# Binder Notes: The Glutamate and Loop Site of a GNAT Acetyltransferase

The most distinctive residue of this site is a glutamate near the end of a target helix. Its negative charge sits beside a loop that carries both greasy and positively charged side chains, and a nearby strand completes the surface. The target is a bacterial acetyltransferase of the GNAT family, enzymes that move acetyl groups from acetyl-CoA to their substrates. All structures here are computed models, and every outcome is a calculated change in binding that no experiment has tested.

Target sequence: MIRKAVLDDIDLIEDTYNEHFKYEIEHEAYTVFKKGVYPTRADAERAINLKTMFVYEENRSIGGSIIIDKVQPTEYADIPWKGNFSKDEVMVIHLLMVRPSMSGKGIATLLIGYAVELAKTYNCKTLRLDTGSQNIPAVSLYKKNGFEIVASAPKKVGDVIAHKNHLYLERVL

Starting design, a 64-residue minibinder: GGIITMKTIQKEMREFAKKHEPKEKLAEYKKIEDLYYKVKLDAFNDDPNQKDMKKLLRLIKEFQ

In silico complex, binder last:
Amino acid sequence: MIRKAVLDDIDLIEDTYNEHFKYEIEHEAYTVFKKGVYPTRADAERAINLKTMFVYEENRSIGGSIIIDKVQPTEYADIPWKGNFSKDEVMVIHLLMVRPSMSGKGIATLLIGYAVELAKTYNCKTLRLDTGSQNIPAVSLYKKNGFEIVASAPKKVGDVIAHKNHLYLERVL
Amino acid sequence: GGIITMKTIQKEMREFAKKHEPKEKLAEYKKIEDLYYKVKLDAFNDDPNQKDMKKLLRLIKEFQ
């Protein structure tokens, strides 16, 4: 089911990224993700080594992954979040990815639910994330899972991807 | 001339990716991919670039 990722998962996690990039070329693209730039195998390895990546496993395959940690991107400091929570009270969702061939099985909802329970275990008071405003499926998914849009603002993904229209979402626990 | 839309770009990229593989003409394939991602990002920024879209479609045709 859902568990912490280990280094032995890296090839299967990279396969989910490759399937995503192929899917966005072959179907409608919703993300600002760029093949070779983000997400990459190295991004996954870093999160696994930090013990912040979690996977949905089914039949020795990985159907999706998520990064869950207390690291707020620097621009979060300028966002009008719903409450004044200390750094230790905030959990952040990064890089939620579901293998397109396993879509429609509720995997993303399960991974978000895991993040909520993990946040409660760490005594967090809120969950935060951001996604492109054009990523209507992701926005709809997060709203169905109790997140609210708190701002629209620009975003950089690393130093190499710039997007004018990101939505910042929060679920107070 | 008509306005090129992301719908047209996506359709042509889909057909291109189904018909071709990078190993056929690696440099040309990478040039098409890189331009596609630039075109996509510009469109998501509400600033679609018609010159780049036209160039992308031309490169796809010339790949044969």
């Amino acid at each position: 089911m859902i568990r912490k990722a280990v280094l032995d998962d890296i090839d299967l996690i990279e396969d989910t990224y490759n399937e995503h990039f192929k899917y966005e070329i072959e179907h409608e693209a919703y993300t600002v993700f760029k093949k070779g730039v983000y997400p990459t195998r190295a991004d996954a390895e870093r999160a696994i080594n930090l013990k912040t990546m979690f996977v949905y496993e089914e039949n020795r395959s990985i159907g999706g992954s998520i990064i869950i940690d207390k690291v707020q991107p620097t621009e979060y400091a300028d966002i009008p979040w719903k409450g004044n929570f200390s750094k230790d009270e905030v959990m952040v969702i990064h890089l939620l990815m579901v293998r397109p061939s396993m879509s429609g099985k509720g995997i993303a909802t399960l991974l978000i639910g895991y993040a909520v329970e993990l946040a409660k275990t760490y005594n967090c008071k809120t969950l935060r994330l951001d996604t492109g405003s054009q990523n209507i499926p992701a926005v709809s998914l997060y709203k169905k899972n109790g997140f609210e849009i708190v701002a629209s603002a620009p975003k950089k993904v690393g130093d190499v991807i710039a997007h004018k229209n990101h939505l910042y979402l929060e679920r107070v626990l | 001339g008509g306005i090129i839309t992301m719908k047209t770009i996506q359709k042509e990229m889909r057909e291109f990716a189904k018909k071709h593989e990078p190993k056929e003409k690696l440099a040309e394939y990478k040039k098409i991919e890189d331009l596609y991602y630039k075109v996509k990002l510009d469109a998501f920024n509400d600033d679609p670039n018609q010159k780049d879209m036209k160039k992308l479609l031309r490169l796809i045709k010339e790949f044969q």

The glutamate is E24. In the starting design, the binder's K40 forms a salt bridge with it, and two binder helices cover the surroundings. Helix 1 lies along target residues E24 to H27. Helix 2 runs over the loop from A29 to K35 and reaches the strand at I161 to H163. This design is the first parent.

## Helix 2 over the loop: position 44 and its neighbors

The first variant carries R to Y at position 14 and F to W at position 44. In the parent, R14 packs against the target's E26, while F44 packs on A29, Y30, T31, V32 and Q134, and its backbone hydrogen-bonds to H163. The variant is predicted to bind far more weakly, so the parent stays. The model finds no reliable placement, so no new contacts can be read. One likely factor is that tryptophan is bulkier than the phenylalanine it replaces.

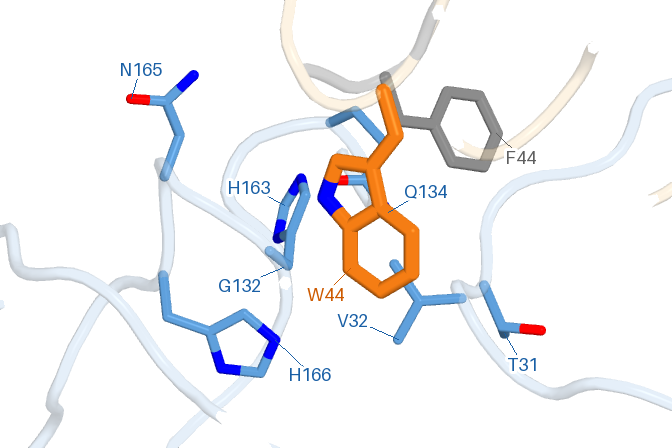
F44W laid onto the parent's pose, with the old side chain gray, the new one orange and target residues such as T31, V32 and Q134 blue. Each close-up shows one of several predicted models, with close polar atoms joined by dashes; only those that persist from model to model count as bonds in the text.

The next variant combines R to W at position 14, K to Y at position 18 and F to D at position 44. R14 and F44 have the contacts just described; K18 has no steady target contact. The predicted effect is strongly negative, and the parent is kept. Again the binder has no trustworthy position. Aspartate would put a charge where a greasy ring had been, which probably suits V32 and its neighbors poorly.

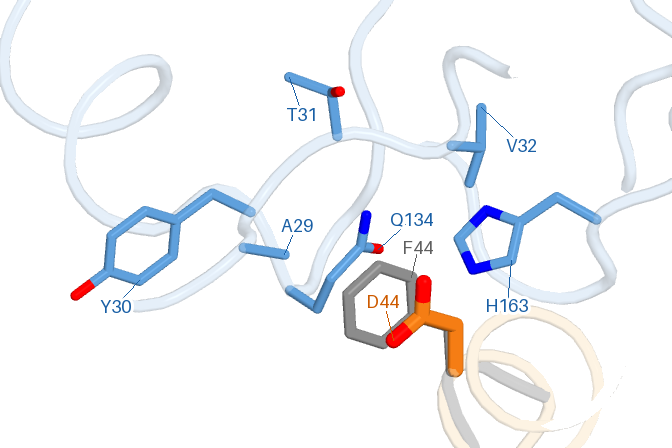
F44D laid onto the parent's pose, near A29, Y30, V32 and H163 of the target.

Here the mutations are K to E at position 40 and F to Y at position 44. K40 bridges to E24, and its side chain also hydrogen-bonds to the backbone of T31 and F33. The calculation strongly disfavors the pair, and the parent remains. No dependable contacts emerge. K40E would set one negative charge against another at E24, a plausible source of repulsion, though the effect of F44Y cannot be separated.

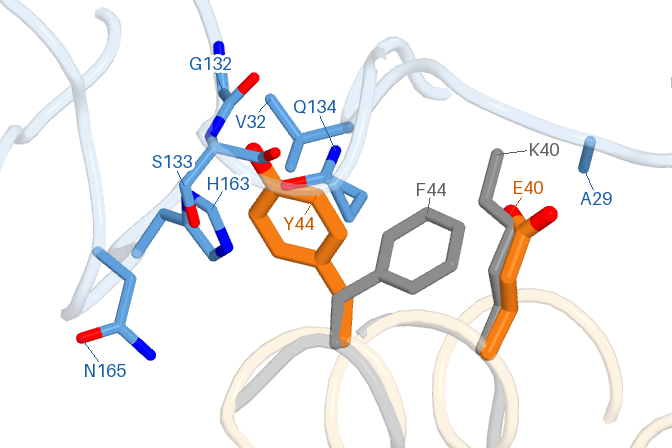
K40E and F44Y laid onto the parent's pose, with A29, V32, Q134 and H163 among the target residues drawn.

Another variant changes K to Q at position 40 and L to I at position 41. The parent's L41 packs on the target's V32 and I161, next to the K40 contacts. This pair is predicted to bind much more weakly and is not carried forward. The complex is not modelled with confidence. Glutamine is polar but uncharged, so it could not restore the salt bridge to E24.

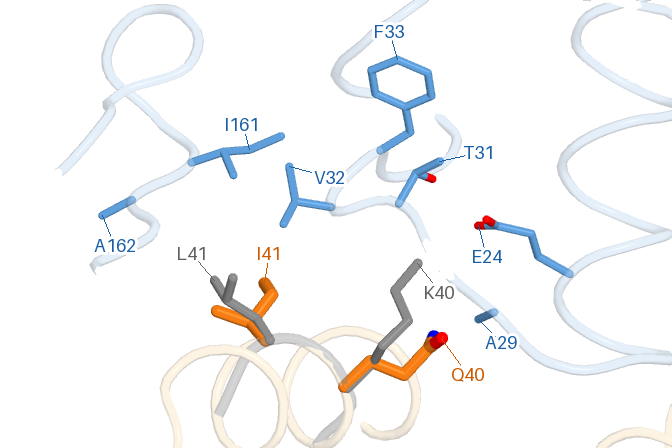
K40Q and L41I laid onto the parent's pose, near E24, T31, V32 and I161 of the target.

Three mutations come together next: M to F at position 13, K to F at position 40 and F to M at position 44. M13 packs on the target's I25, while K40 and F44 hold the contacts already given. The predicted effect is large and negative, leaving the parent unchanged. No settled interface is available to inspect. Phenylalanine at position 40 has no charge to offer E24, which may contribute.

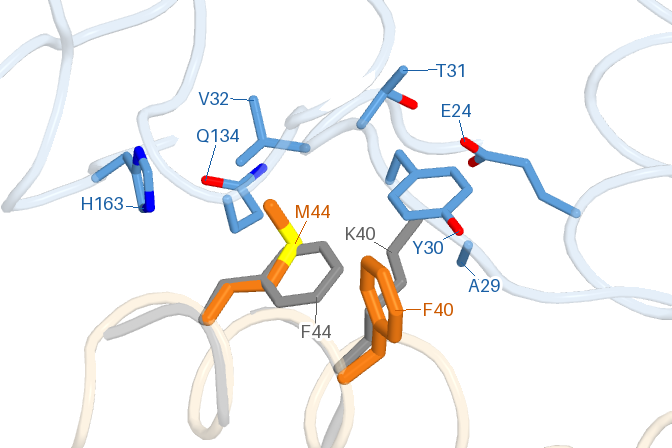
K40F and F44M laid onto the parent's pose, with E24, Y30, V32 and H163 among the target residues drawn.

## The paired tyrosines and the start of helix 1

This variant has R to V at position 14 and Y to K at position 37. R14 lies against E26, and Y37 packs on the target's K34 and K35. The calculation disfavors the variant by a wide margin, and the parent stands. The modelled placement is too uncertain to give contacts. A lysine at position 37 would bring positive charge toward two target lysines, so repulsion is a reasonable suspicion.

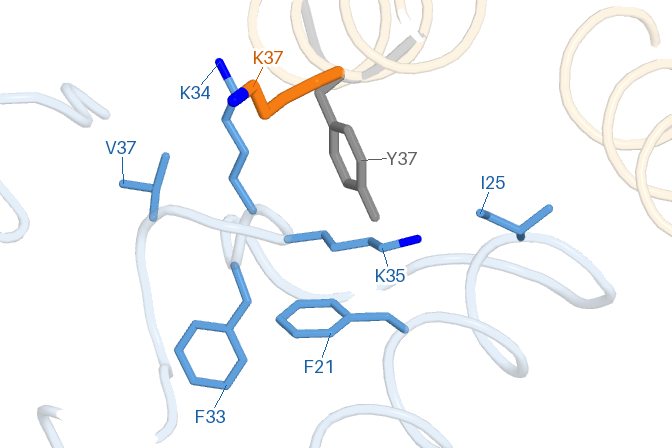
Y37K laid onto the parent's pose, near F33, K34 and K35 of the target.

Next come Q to A at position 10, Y to G at position 36 and N to Q at position 45. The side chain of Q10 hydrogen-bonds to the backbone of E24, I25 and H27. Y36 packs on I25. N45 hydrogen-bonds through its side chain to the backbone of A162 and K164, and packs on H163 and K164. Predicted binding is far weaker, so the parent is retained. The new contacts cannot be resolved. Alanine cannot make the side-chain hydrogen bonds of Q10, one probable loss among three changes.

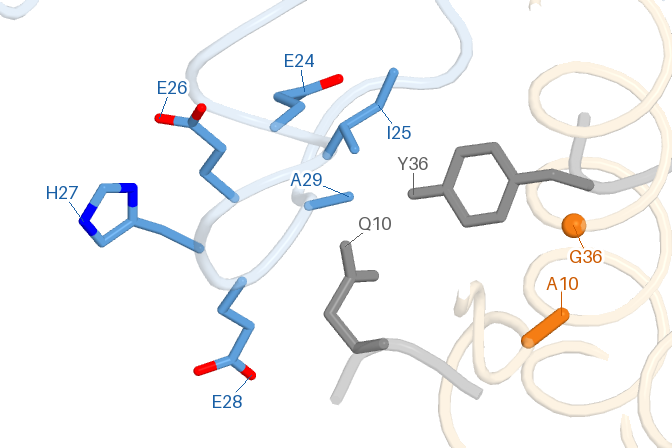
Q10A and Y36G laid onto the parent's pose, near E24, I25 and H27 of the target.

The following variant pairs Q to L at position 10 with Y to F at position 37. The old residues are the hydrogen-bonding Q10 and the tyrosine over K34 and K35. The predicted effect is again severely negative, and the parent does not change. The model gives no firm docking. Leucine has no polar group with which to replace the hydrogen bonds of Q10, but the pair leaves open how much Y37F matters.

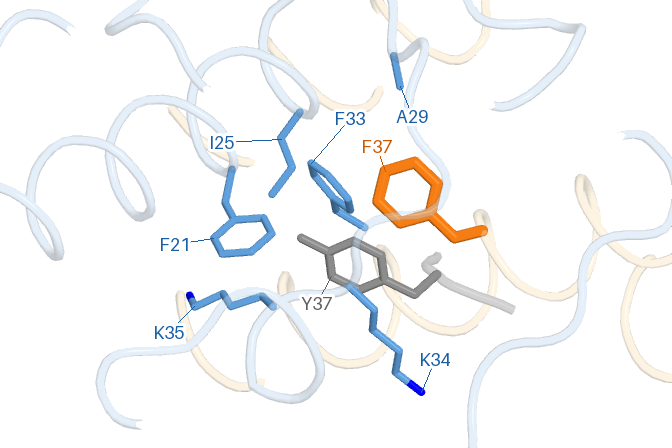
Y37F laid onto the parent's pose, near I25, K34 and K35 of the target.

## Helix 1 and the edge of the loop

Now M to F at position 13 is joined by E to K at position 33. M13 packs on I25, while E33 makes only marginal contact with the target's K35. The calculation finds the variant far less favorable, and it is set aside. Its position on the target remains unclear. E33K would place like charges near each other at K35, which may hurt.

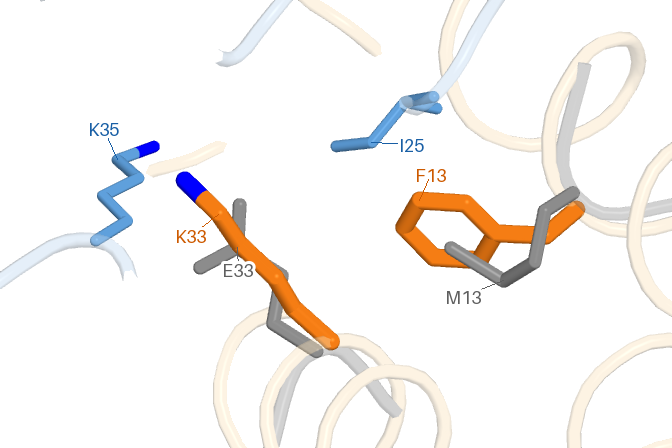
M13F and E33K laid onto the parent's pose, near I25 and K35 of the target.

Q to N at position 10, E to H at position 33 and L to I at position 41 form the next variant. Q10 holds the target's helix backbone, E33 sits at the edge near K35, and L41 covers V32 and I161. Much weaker binding is predicted, and the parent is kept. No interface can be assigned with confidence. Asparagine keeps the amide of Q10 but is shorter, so it may not reach the same partners.

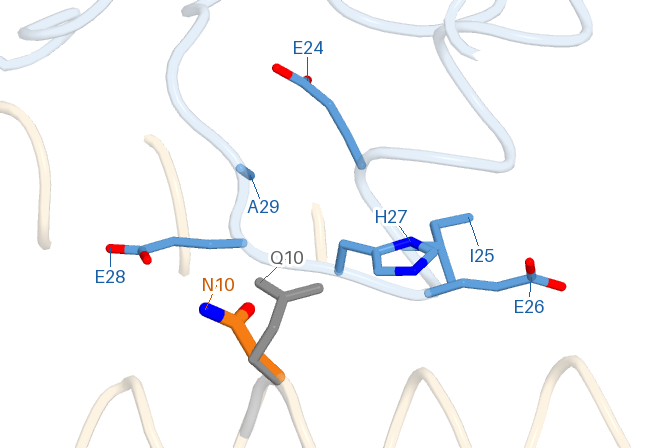
Q10N laid onto the parent's pose, near E24, I25 and H27 of the target.

## Across both helices

This variant carries K to D at position 18, Y to L at position 37 and N to D at position 45. K18 has no steady partner, Y37 packs on K34 and K35, and N45 holds A162, H163 and K164. The calculation strongly disfavors the combination, so the parent persists. No convincing placement results. Leucine is greasy but lacks the aromatic ring and hydroxyl of tyrosine, which may make it a poorer neighbor for the two lysines.

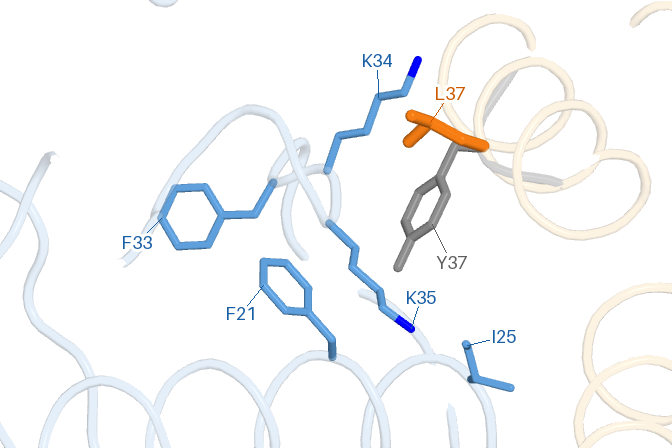
Y37L laid onto the parent's pose, near F33, K34 and K35 of the target.

K to R at position 18, L to N at position 41 and F to W at position 44 are tried together. K18 is free of steady contact, while L41 and F44 cover the greasy part of the loop and strand. The variant is predicted to bind far more weakly and is dropped. The model does not fix the binder in place. Asparagine is a polar substitute beside V32 and I161, a likely mismatch.

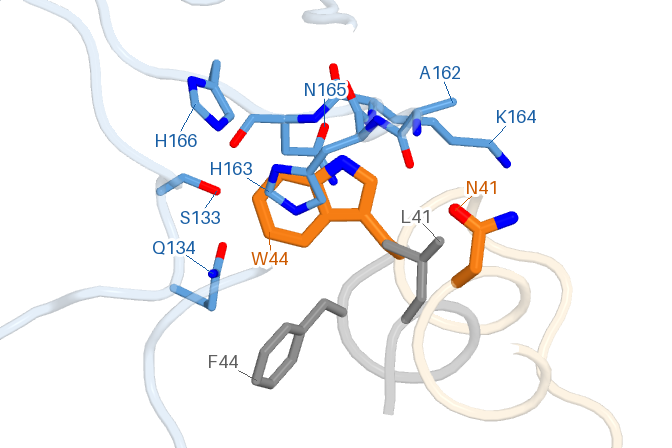
L41N and F44W laid onto the parent's pose, with Q134, A162 and H163 among the target residues drawn.

The next mutations are E to D at position 33 and F to S at position 44. E33 has its slight contact with K35, and F44 its broad packing from A29 to V32 and on Q134. The predicted effect is heavily negative, and the parent survives. The resulting contacts are not reliable enough to describe. Serine is small and polar, so it would probably leave much of that greasy surface uncovered.

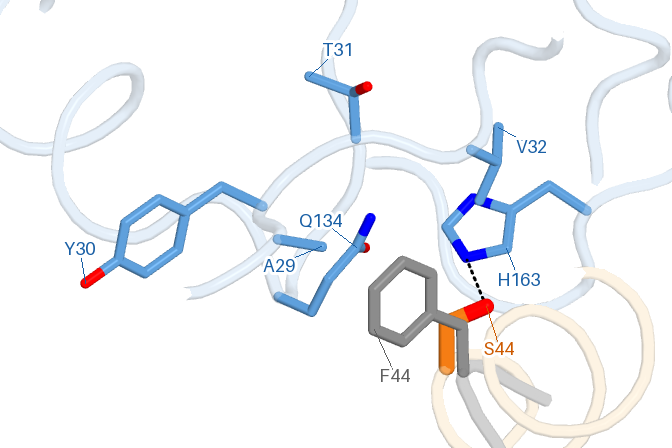
F44S near A29, Y30, V32 and H163 of the target.

## Position 36 and the loops at the helix ends

Here P to S at position 22, Y to W at position 36 and D to E at position 47 are combined. P22 and D47 have no steady target contact, while Y36 packs on I25. The variant is predicted to bind far more tightly and becomes the new parent. W36 now packs on both I25 and A29, and E47 forms a salt bridge with K164. S22 remains without steady contact. Elsewhere, K18 packs on E26 and E21 bridges to K22. The larger aromatic surface and added charge pairs may help, but the three mutations cannot be ranked.

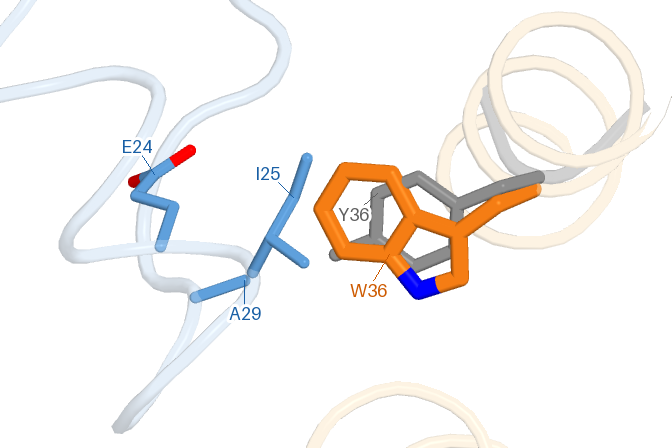
Y36W near E24, I25 and A29 of the target.

From this parent, the next variant changes Q to F at position 10 and W to Y at position 36. Q10 now has only slight contact with E28 and A29, while W36 packs on I25 and A29. Binding is predicted to be far weaker, so the parent with W36 stays. No confident arrangement is found. Tyrosine offers less aromatic surface than tryptophan, though Q10F may also contribute.

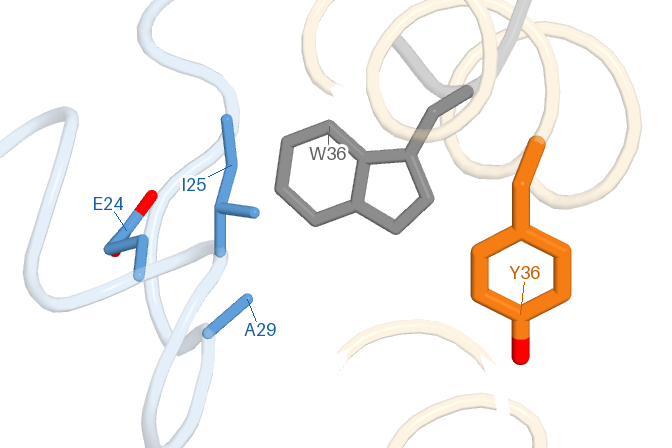
W36Y laid onto the parent's pose, near E24, I25 and A29 of the target.

A to G at position 17, Y to H at position 37 and F to A at position 44 follow. A17 grazes I25 and E26, Y37 covers K34 and K35, and F44 keeps its wide contact with the loop. The calculation strongly disfavors this variant, and the parent holds. The pose is again unreliable. Alanine is much smaller than phenylalanine and likely fills little of the space at position 44.

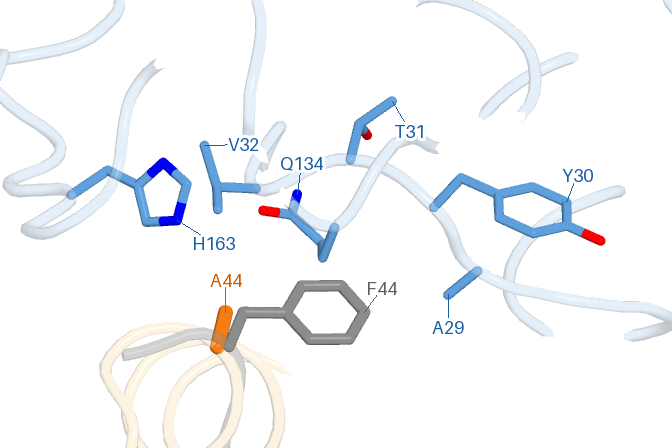
F44A laid onto the parent's pose, near Y30, T31, V32 and H163 of the target.

## Away from the contact surface, then back to the strand

This variant has K to N at position 25, in a binder loop, and A to I at position 43, in helix 2. Neither old residue has a steady target contact. The predicted effect is positive, a plain gain, and the variant becomes the parent. N25 and I43 still do not touch the target steadily. Instead, the side chain of R14 gains a hydrogen bond to the backbone of E26, and E47 now packs on K164. The contacts do not show how the mutations bring this about.

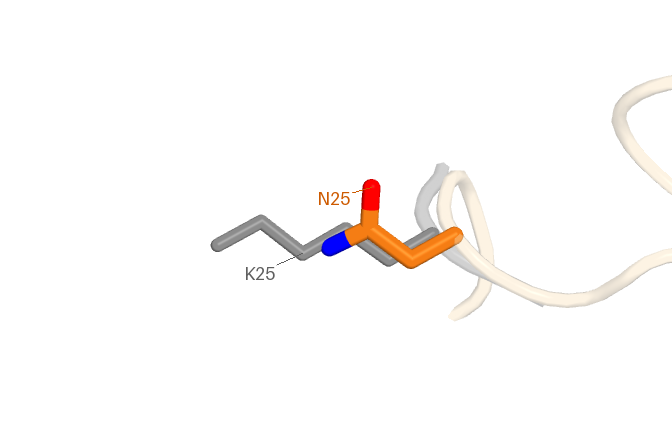
K25N, with no target residue close enough to be drawn.

N to F at position 45 is combined with D to S at position 46. N45 hydrogen-bonds to the backbone of A162 and K164 and packs on H163 and K164; D46 hydrogen-bonds to N165. The variant is predicted to bind far more weakly, and the parent remains. This time the contacts can be read: F45 packs on A162 and H163, and S46 keeps a hydrogen bond to N165. L41 loses its packing on I161, and F44 loses its backbone hydrogen bond to H163. Phenylalanine cannot supply the side-chain hydrogen bonds of N45, a probable part of the loss.

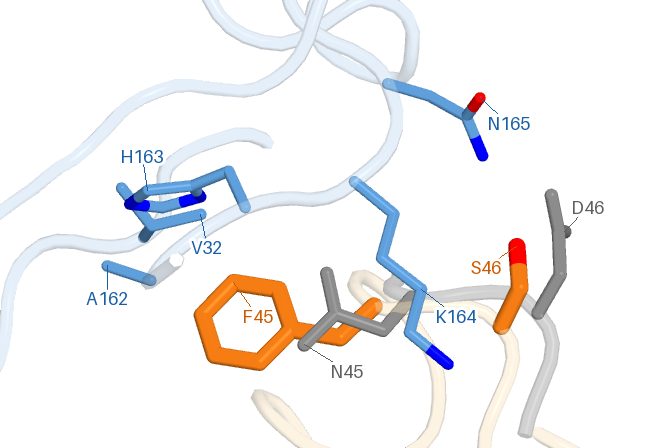
N45F and D46S near A162, H163, K164 and N165 of the target.

## The whole interface and what it asks for

The overall best is the variant with K25N and A43I, built on P22S, Y36W and D47E. It is predicted to bind far more tightly than the starting design.

Final design: GGIITMKTIQKEMREFAKKHESKENLAEYKKIEDLWYKVKLDIFNDEPNQKDMKKLLRLIKEFQ

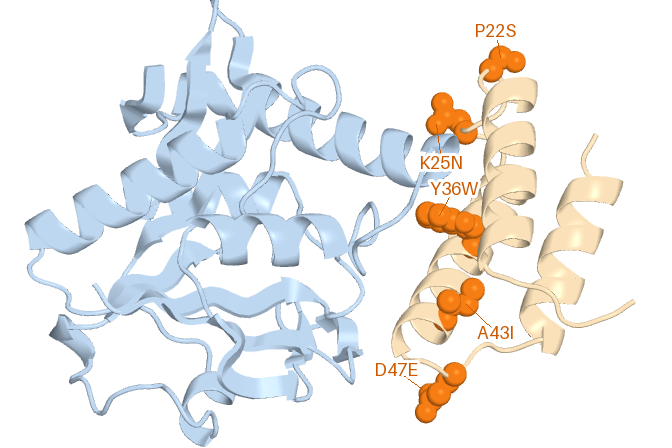
The whole final complex, with the target pale blue, the binder pale orange and the side chains that differ from the start shown as orange spheres.

The predictions favor a binder that keeps a positive charge at position 40 for E24; glutamate, glutamine and phenylalanine there all appear in much weaker variants. Position 44 calls for phenylalanine over the loop from A29 to V32. Larger, smaller, polar and charged replacements all accompany losses, as does methionine. L41 suits V32 and I161, and Y37 suits K34 and K35; no substitute tried at either position scores well.

At position 36, a broad aromatic side chain looks best, with tryptophan reaching both I25 and A29. Positions 10 and 45 appear to want side chains that hydrogen-bond to the target's backbone, glutamine and asparagine respectively. An acidic residue at position 47 can pair with K164.

The things to avoid are negative charge facing E24, added positive charge near K34 and K35, and polar or undersized groups over the greasy loop. These lessons keep some doubt, because every variant changes at least two residues and no single mutation is isolated. The gain with K25N and A43I is also a reminder that residues without target contact can matter in the prediction, for reasons the contacts do not reveal.